The binder in this run covers a largely acidic surface on a BrnT family toxin from Actinomycetes. Helices supply a series of glutamates, and neighbouring loops offer aromatic side chains and exposed backbone. The binder is a nanobody, with residues numbered sequentially along each chain rather than by an antibody scheme. All structures and binding outcomes here are computed, not measured.

Target sequence: MYYDEGVGYRPIQWTERSEEHIARHGVTPEEVEEVVFSRPQWEALGRDDSTLVYGTTDAGRYLLVVLADSVAESEAWYVATARDMTQRERKLFVQKAR

Starting nanobody: QVQLVESGGGSVQAGGSLRLSCAASGNTFSIYAMGWFRQAPGKEREGVAALRVRYGSTYYADSVKGRFTVSLDNAKNTVYLQMNSLKPEDTALYYCAASVEKISSSLLRPEDYDYWGQGTQVTVSA

Structure prediction before any mutation:
């Protein structure tokens, strides 16, 4: 599987800080990428113009990923946090995801 | 099984730019990640910039963030390192590396990479 630069695509730019932060929730960068760049997912607007992405990893794990615009790169995502969905969030995800 | 050939190194004055290229051949469908590493005399090899091939996510050392850009031309199986605003402390031998196995940690750890190029010298004078 190879990188695709299709229209509207925004790669994730990782930092040591963002990787360490999601590691506190037992989440790896690859899991975040699987959620953000695969279907089905449910996207919602978060606080302070953040983007919430609900989705599943290749292994079937249910995650919420919180994205912000990267300050260093105008066409990249910064991962503010990522964690397992709550039970309520999983119920909504099943109903809303595309 | 994977061969890597770097090019584009050279000498430049501080503030200048260079673009390094790394052409991959052989079993390129198995490549999981590609990265650029550097080693200055008397220092350990350090990660500079890398990308995970599947979705093109990138990772940068703090010392190069905002100045260097790693990119992939999938059609040519080539990874580039665009180096802008070069400083004398960027002087080093630059290596391209490829991993054919999943890396679940930072992409900037040399020990996680399976295949290496010969290196290309970058020299930045004051």
């Amino acid at each position: 599987m190879y990188y695709d630069e299709g229209v509207g695509y925004r790669p994730i730019q990782w930092t040591e800080r963002s990787e360490e932060h999601i590691a506190r929730h037992g989440v790896t960068p690859e899991e975040v990428e699987e959620v953000v760049f695969s279907r089905p997912q449910w996207e919602a607007l978060g606080r302070d113009d953040s983007t919430l992405v609900y989705g599943t990893t290749d292994a079937g794990r249910y995650l919420l990923v919180v994205l912000a615009d990267s300050v260093a790169e105008s066409e990249a995502w910064y991962v503010a946090t990522a964690r397992d969905m709550t039970q309520r969030e999983r119920k909504l995800f099943v109903q809303k995801a595309r | 099984q994977v061969q890597l050939v770097e090019s584009g190194g050279g000498s430049v004055q501080a503030g200048g730019s260079l673009r390094l290229s790394c052409a991959a051949s052989g079993n390129t469908f198995s490549i999981y990640a590609m990265g650029w590493f550097r080693q200055a005399p008397g220092k350990e090899r350090e990660g500079v910039a890398a990308l995970r091939v599947r979705y093109g996510s990138t990772y940068y050392a703090d010392s190069v963030k905002g100045r260097f850009t790693v990119s992939l031309d999938n059609a040519k199986n080539t990874v580039y390192l665009q180096m802008n605003s070069l400083k004398p402390e960027d002087t080093a031998l630059y290596y391209c590396a490829a991993s054919v196995e999943k890396i679940s940690s930072s992409l900037l750890r040399p020990e996680d990479y399976d295949y290496w190029g010969q290196g290309t010298q970058v020299t930045v004078s004051a």

Initially, the binder's CDR2 makes most of the contact, pairing backbone with target Ile12 and Trp14 and lying against target Glu33 and Phe37. CDR1 and CDR3 both reach target Glu30. Each trial mutates the incumbent, the best design so far, and is compared with it.

## Trial 1: R52N and S57A

With R52N and S57A introduced, the predicted affinity falls. In CDR2, Arg52 forms a salt bridge with target Glu33, and Ser57 hydrogen-bonds to the same glutamate. Asparagine lacks the charge and alanine the hydroxyl, so either loss could matter. The variant has no reliable placement on the target, leaving its new contacts unknown.

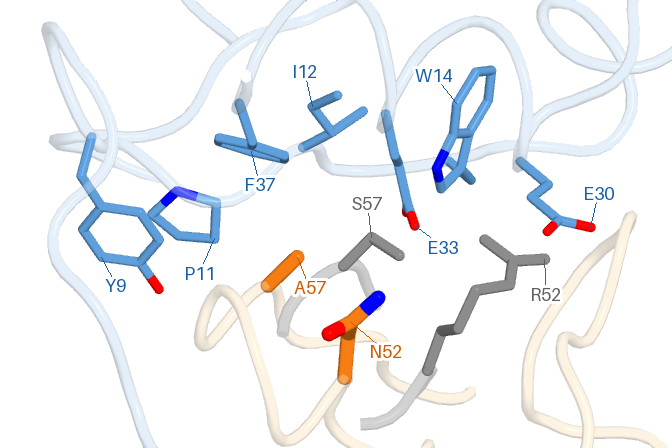
S57A and R52N near target Glu30, Glu33 and Ile12, with old side chains gray, new ones orange and target residues blue. Dashes in these pictures mark polar contacts in a single prediction; the discussion ignores those that don't recur across predictions.

## Trial 2: Y55K and Y59F

The Y55K, Y59F variant is predicted to be less able to bind. Binder Tyr55 rests against target Glu33 and Phe37 and hydrogen-bonds to Ser38, while binder Tyr59 lies on target Trp14. Lysine might seem suited to an acidic surface, but it offers no flat ring. Without a dependable model of the complex, this trial cannot separate the mutations.

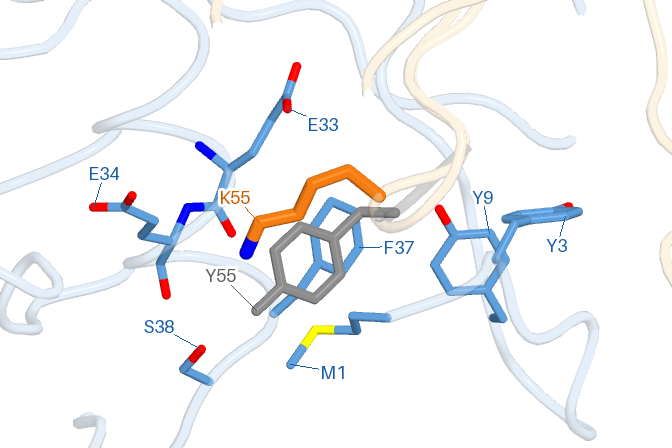
Y55K, overlaid on the incumbent's pose, near target Glu33, Phe37 and Ser38.

## Trial 3: Y32R and S57R

Applied to the incumbent, Y32R with S57R is expected to disfavor binding. Tyr32 in CDR1 hydrogen-bonds to target Glu30, and Ser57 fits against target Ile12 and Glu33. Arginine complements glutamate in charge but may be too bulky for the serine's place. The variant's position is uncertain, so crowding is only an inference.

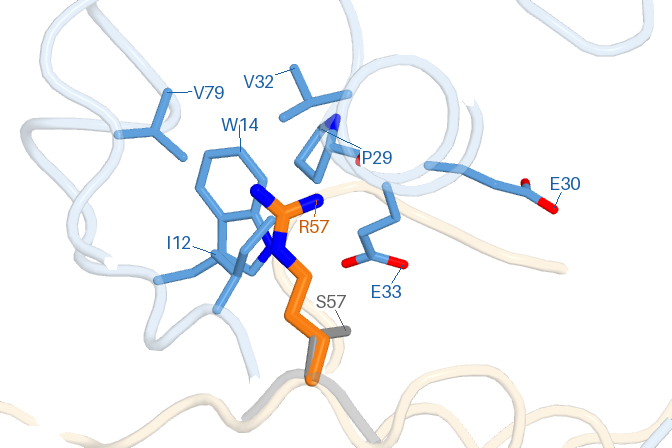
S57R, overlaid on the incumbent's pose, near target Ile12, Trp14 and Glu33.

## Trial 4: F29I and Y59N

If F29I and Y59N are introduced, binding is predicted to weaken. Phe29 in CDR1 has no consistent contact with the target, whereas asparagine at binder position 59 removes the ring that covers target Trp14. That is the more obvious suspect, although the mutations come together and yield no trustworthy complex.

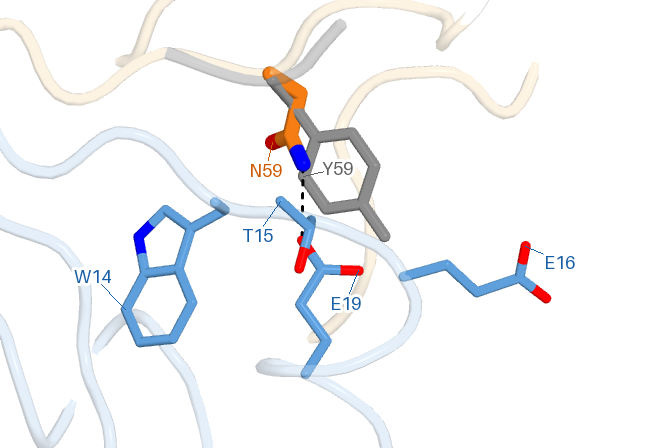
Y59N near target Trp14, Glu16 and Glu19.

## Trial 5: Y55H

With Y55H alone, the computed affinity drops. Histidine is aromatic, but smaller and more polar than tyrosine, and it may cover target Glu33 and Phe37 less well. No convincing binding arrangement emerges to check this.

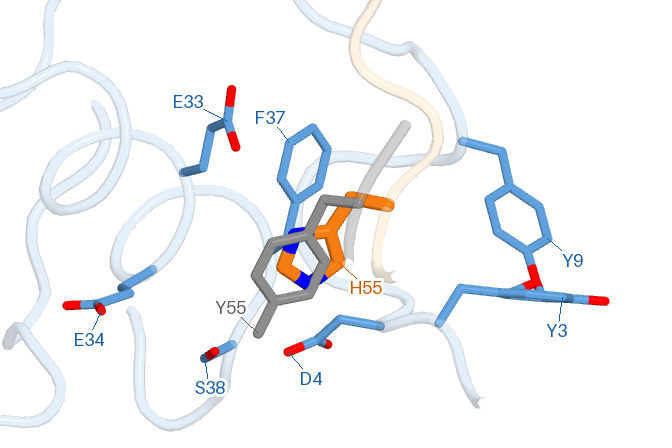
Y55H near target Glu33, Phe37 and Ser38.

## Trial 6: Y32F and S104E

Y32F with S104E is expected to leave the binder less able to bind. Phenylalanine removes the hydroxyl that Tyr32 offers target Glu30. Ser104 in CDR3 only grazes target Thr28 and Pro29, and a glutamate there could be repelled by nearby Glu30. The variant cannot be placed reliably, so neither explanation is established.

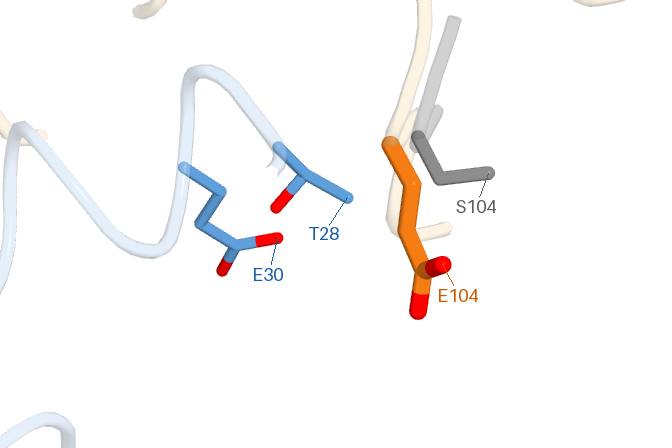
S104E near target Thr28 and Glu30.

## Trial 7: Y59E

Applied to the incumbent, Y59E is predicted to disfavor binding. It replaces the ring on target Trp14 with a negative charge near target Glu16 and Glu19. Lost packing and repulsion are both plausible, though the new contacts are unresolved.

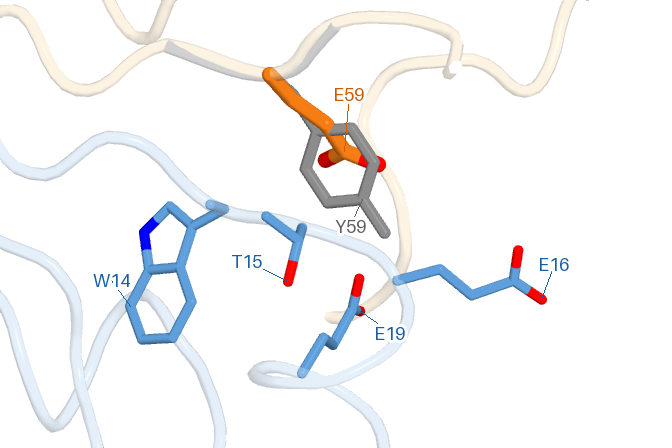
Y59E, overlaid on the incumbent's pose, near target Trp14, Glu16 and Glu19.

## Trial 8: G56I

If G56I is introduced, the modelled binding weakens. Gly56 in CDR2 brushes target Tyr3, Tyr9 and Pro11. Isoleucine could add hydrophobic contact, but it branches at the beta carbon, beside the backbone, and may restrict a loop shape that glycine allows. The prediction settles on no clear complex.

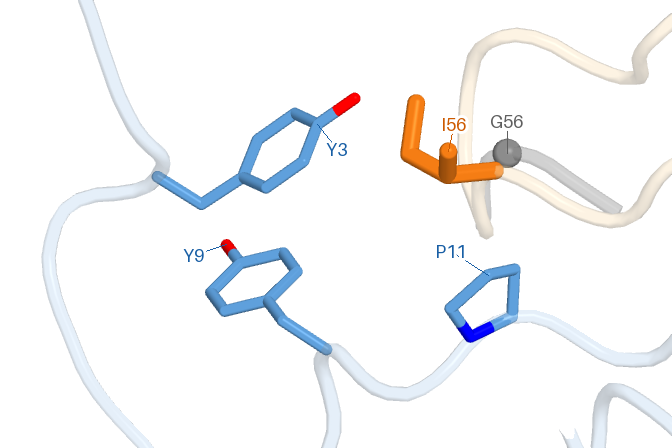
G56I near target Tyr3, Tyr9 and Pro11.

## Trial 9: Y59F

With Y59F introduced alone, the predicted affinity rises. Binder Phe59 keeps the contact with target Trp14 and also meets Glu19 and Pro29. Shedding the hydroxyl probably lets the ring settle more snugly among them. This also points to Y55K as the liability in trial 2. The Y59F design becomes the incumbent.

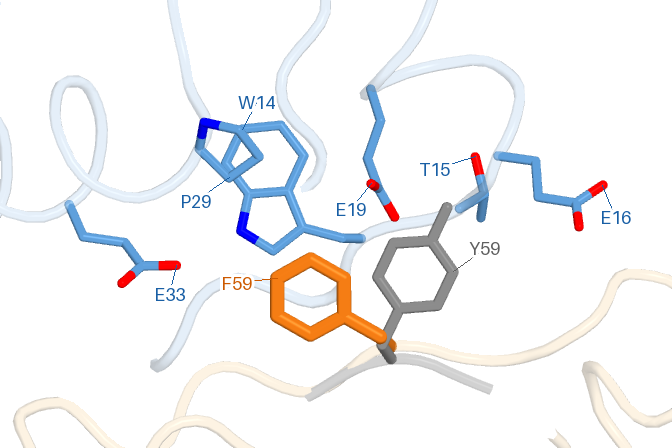
Y59F near target Trp14, Glu19 and Pro29.

## Trial 10: G56I and F59I

The G56I, F59I variant is predicted to bind less well. Isoleucine at binder position 59 stays hydrophobic but lacks the broad face that spans target Trp14, Glu19 and Pro29. However, G56I was already unfavorable alone, and with no secure placement for this variant, the effect of F59I remains unclear.

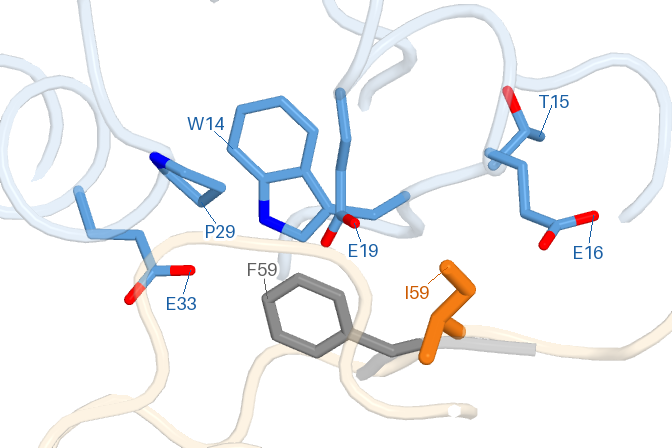
F59I near target Trp14, Glu19 and Pro29.

## Trial 11: R52K and Y55S

Applied to the incumbent, R52K with Y55S strongly disfavors predicted binding. Lysine keeps the charge of binder Arg52 but loses the flat guanidinium group, which is well shaped to pair with target Glu33. Serine removes the binder's ring from target Glu33 and Phe37. Either could contribute, and no reliable complex is available to distinguish them.

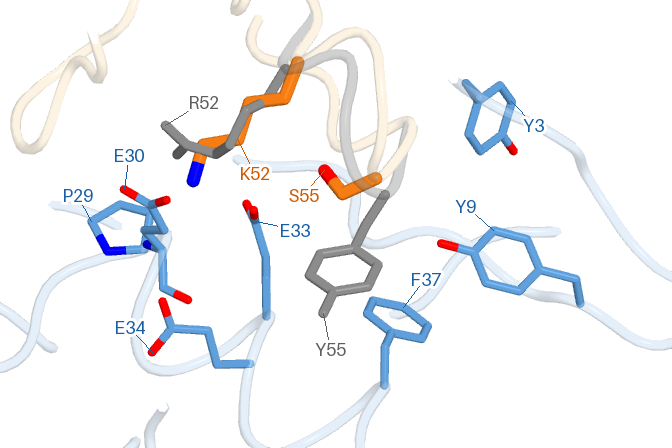
Y55S and R52K, overlaid on the incumbent's pose, near target Glu30, Glu33 and Phe37.

## Trial 12: Y32D and G56L

If Y32D and G56L are introduced, binding is predicted to improve. Binder Leu56 nestles against target Tyr3, which glycine only skimmed, while Asp32 gives up the tyrosine's contact with target Glu30. Leucine branches farther from the backbone than isoleucine, which may explain the contrast with G56I, although neither mutation here is tested alone.

The interface also shifts. Binder Arg54 and Ser104 gain backbone hydrogen bonds with target Asp4 and Glu30, respectively. Arg54 loses its salt bridge to target Asp58, and binder Arg52 leaves target Glu30. Both mutations are carried forward.

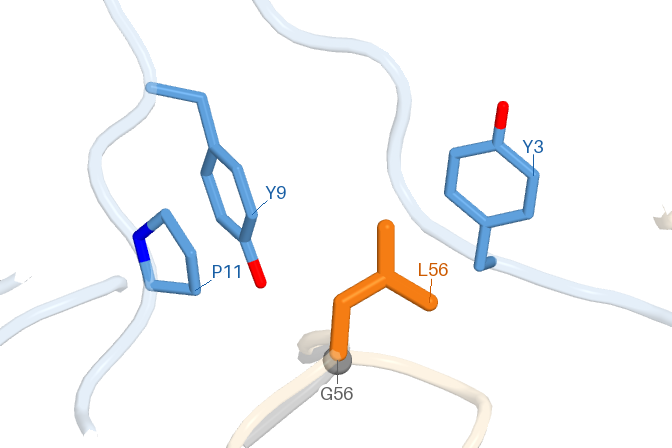
G56L near target Tyr3, Tyr9 and Pro11.

## Trial 13: T28L and S57I

With T28L and S57I introduced, the computed affinity falls sharply. Binder Thr28, in CDR1, has only a glancing contact with target Met1. Ser57 is more engaged, and isoleucine there adds bulk against target Ile12 while removing the hydrogen bond to Glu33. That seems the likelier cause, though the variant's contacts cannot be determined.

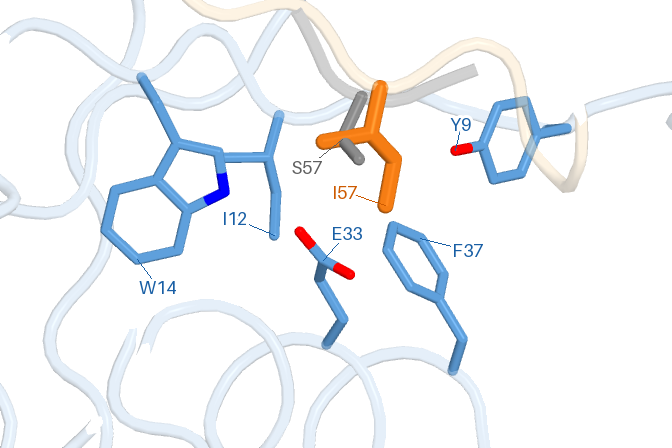
S57I near target Ile12, Trp14 and Glu33.

## Trial 14: I31M and S57V

I31M with S57V is expected to leave the binder far less able to bind. Ile31 in CDR1 lies against target Met1, a contact that methionine might disturb. Valine at binder position 57 is smaller than isoleucine but equally unable to hydrogen-bond to target Glu33 through its side chain. Again the complex is unresolved and the serine's role is not isolated.

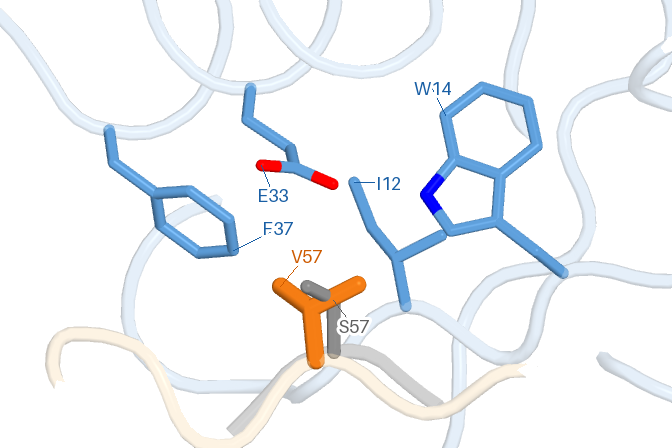
S57V near target Ile12, Glu33 and Phe37.

## Trial 15: F29S and Y55F

Applied to the incumbent, F29S with Y55F is predicted to favor binding. Binder Phe55 keeps the backbone hydrogen bond to target Tyr9 and the packing against Glu33 and Phe37, and adds Glu34. Tyr55 no longer bonded to target Ser38 in the incumbent, so its hydroxyl was probably expendable. Binder Ser29 loses a faint contact with target Tyr2.

Elsewhere, binder Arg52 returns to target Glu30, and Arg54 trades its backbone bond to target Asp4 for the Asp58 salt bridge. Binder Ile31 and Met34 leave target Met1. The gain cannot be assigned to either mutation, and both join the incumbent.

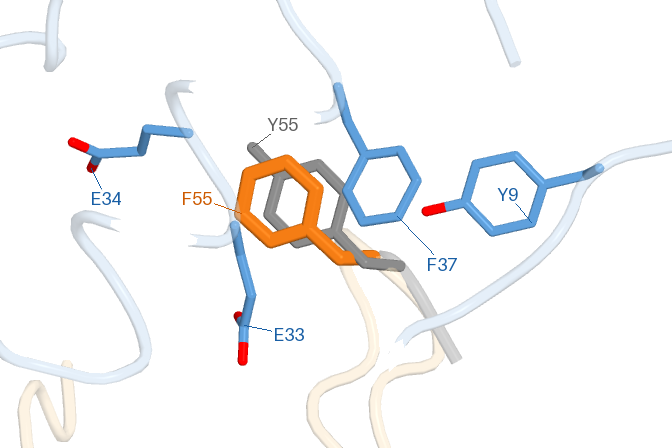
Y55F near target Tyr9, Glu33, Glu34 and Phe37.

## Trial 16: R52A

If R52A is introduced, binding is predicted to weaken greatly. Alanine makes no lasting contact where Arg52 lay against target Glu30 and formed a salt bridge with Glu33. Binder Phe55 also loses target Glu34. This single mutation isolates the arginine's importance and suggests that it helps seat its neighbours too.

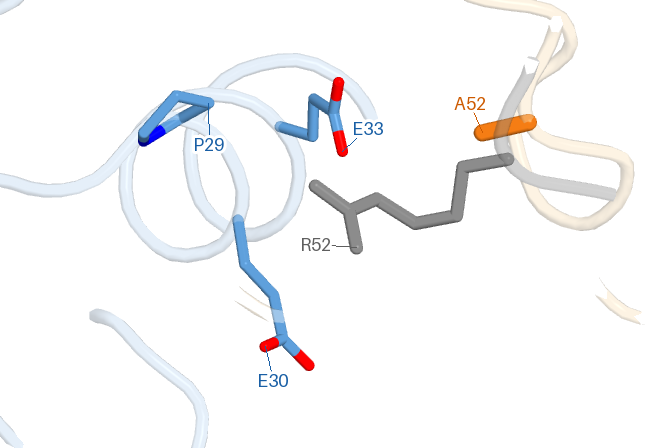
R52A near target Pro29, Glu30 and Glu33.

## What the predictions favor

The best design overall comes from trial 15 and carries F29S, Y32D, Y55F, G56L and Y59F. It is predicted to bind far better than the starting nanobody, with moderate confidence in the modelled interface.

Final nanobody: QVQLVESGGGSVQAGGSLRLSCAASGNTSSIDAMGWFRQAPGKEREGVAALRVRFLSTFYADSVKGRFTVSLDNAKNTVYLQMNSLKPEDTALYYCAASVEKISSSLLRPEDYDYWGQGTQVTVSA

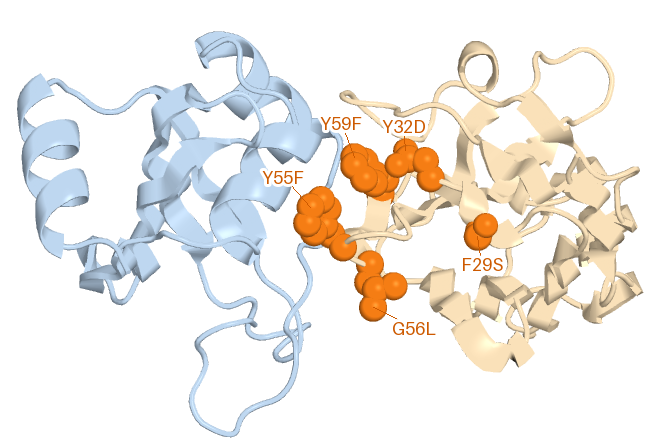
The whole final complex, with the target pale blue, the binder pale orange and side chains that differ from the start as orange spheres.

The predictions favor an interface centred on CDR2 and target Glu33. Arginine at binder position 52 supplies the salt bridge, and a small serine at 57 supplies a hydrogen bond. Every variant replacing that serine fared worse, though always alongside another mutation. Phenylalanine suits position 55, against target Glu33, Glu34 and Phe37, and position 59, against target Trp14, Glu19 and Pro29. Leucine fits at 56, where it lies against target Tyr9 in the final model.

Around this core, binder Thr58 and Tyr60 pair backbone with the target loop bearing Ile12 and Trp14. Binder Arg54 forms a salt bridge with target Asp58, and binder Lys102 does so with target Glu30 and Glu34, although these positions were never mutated.

The predictions argue against trimming Arg52, enlarging Ser57, placing beta-branched isoleucine at 56, or exchanging the rings at 55 and 59 for smaller polar or charged side chains. Even on this acidic surface, they favor keeping positive charge where it already meets a carboxylate and using hydrophobic rings for the packing sites.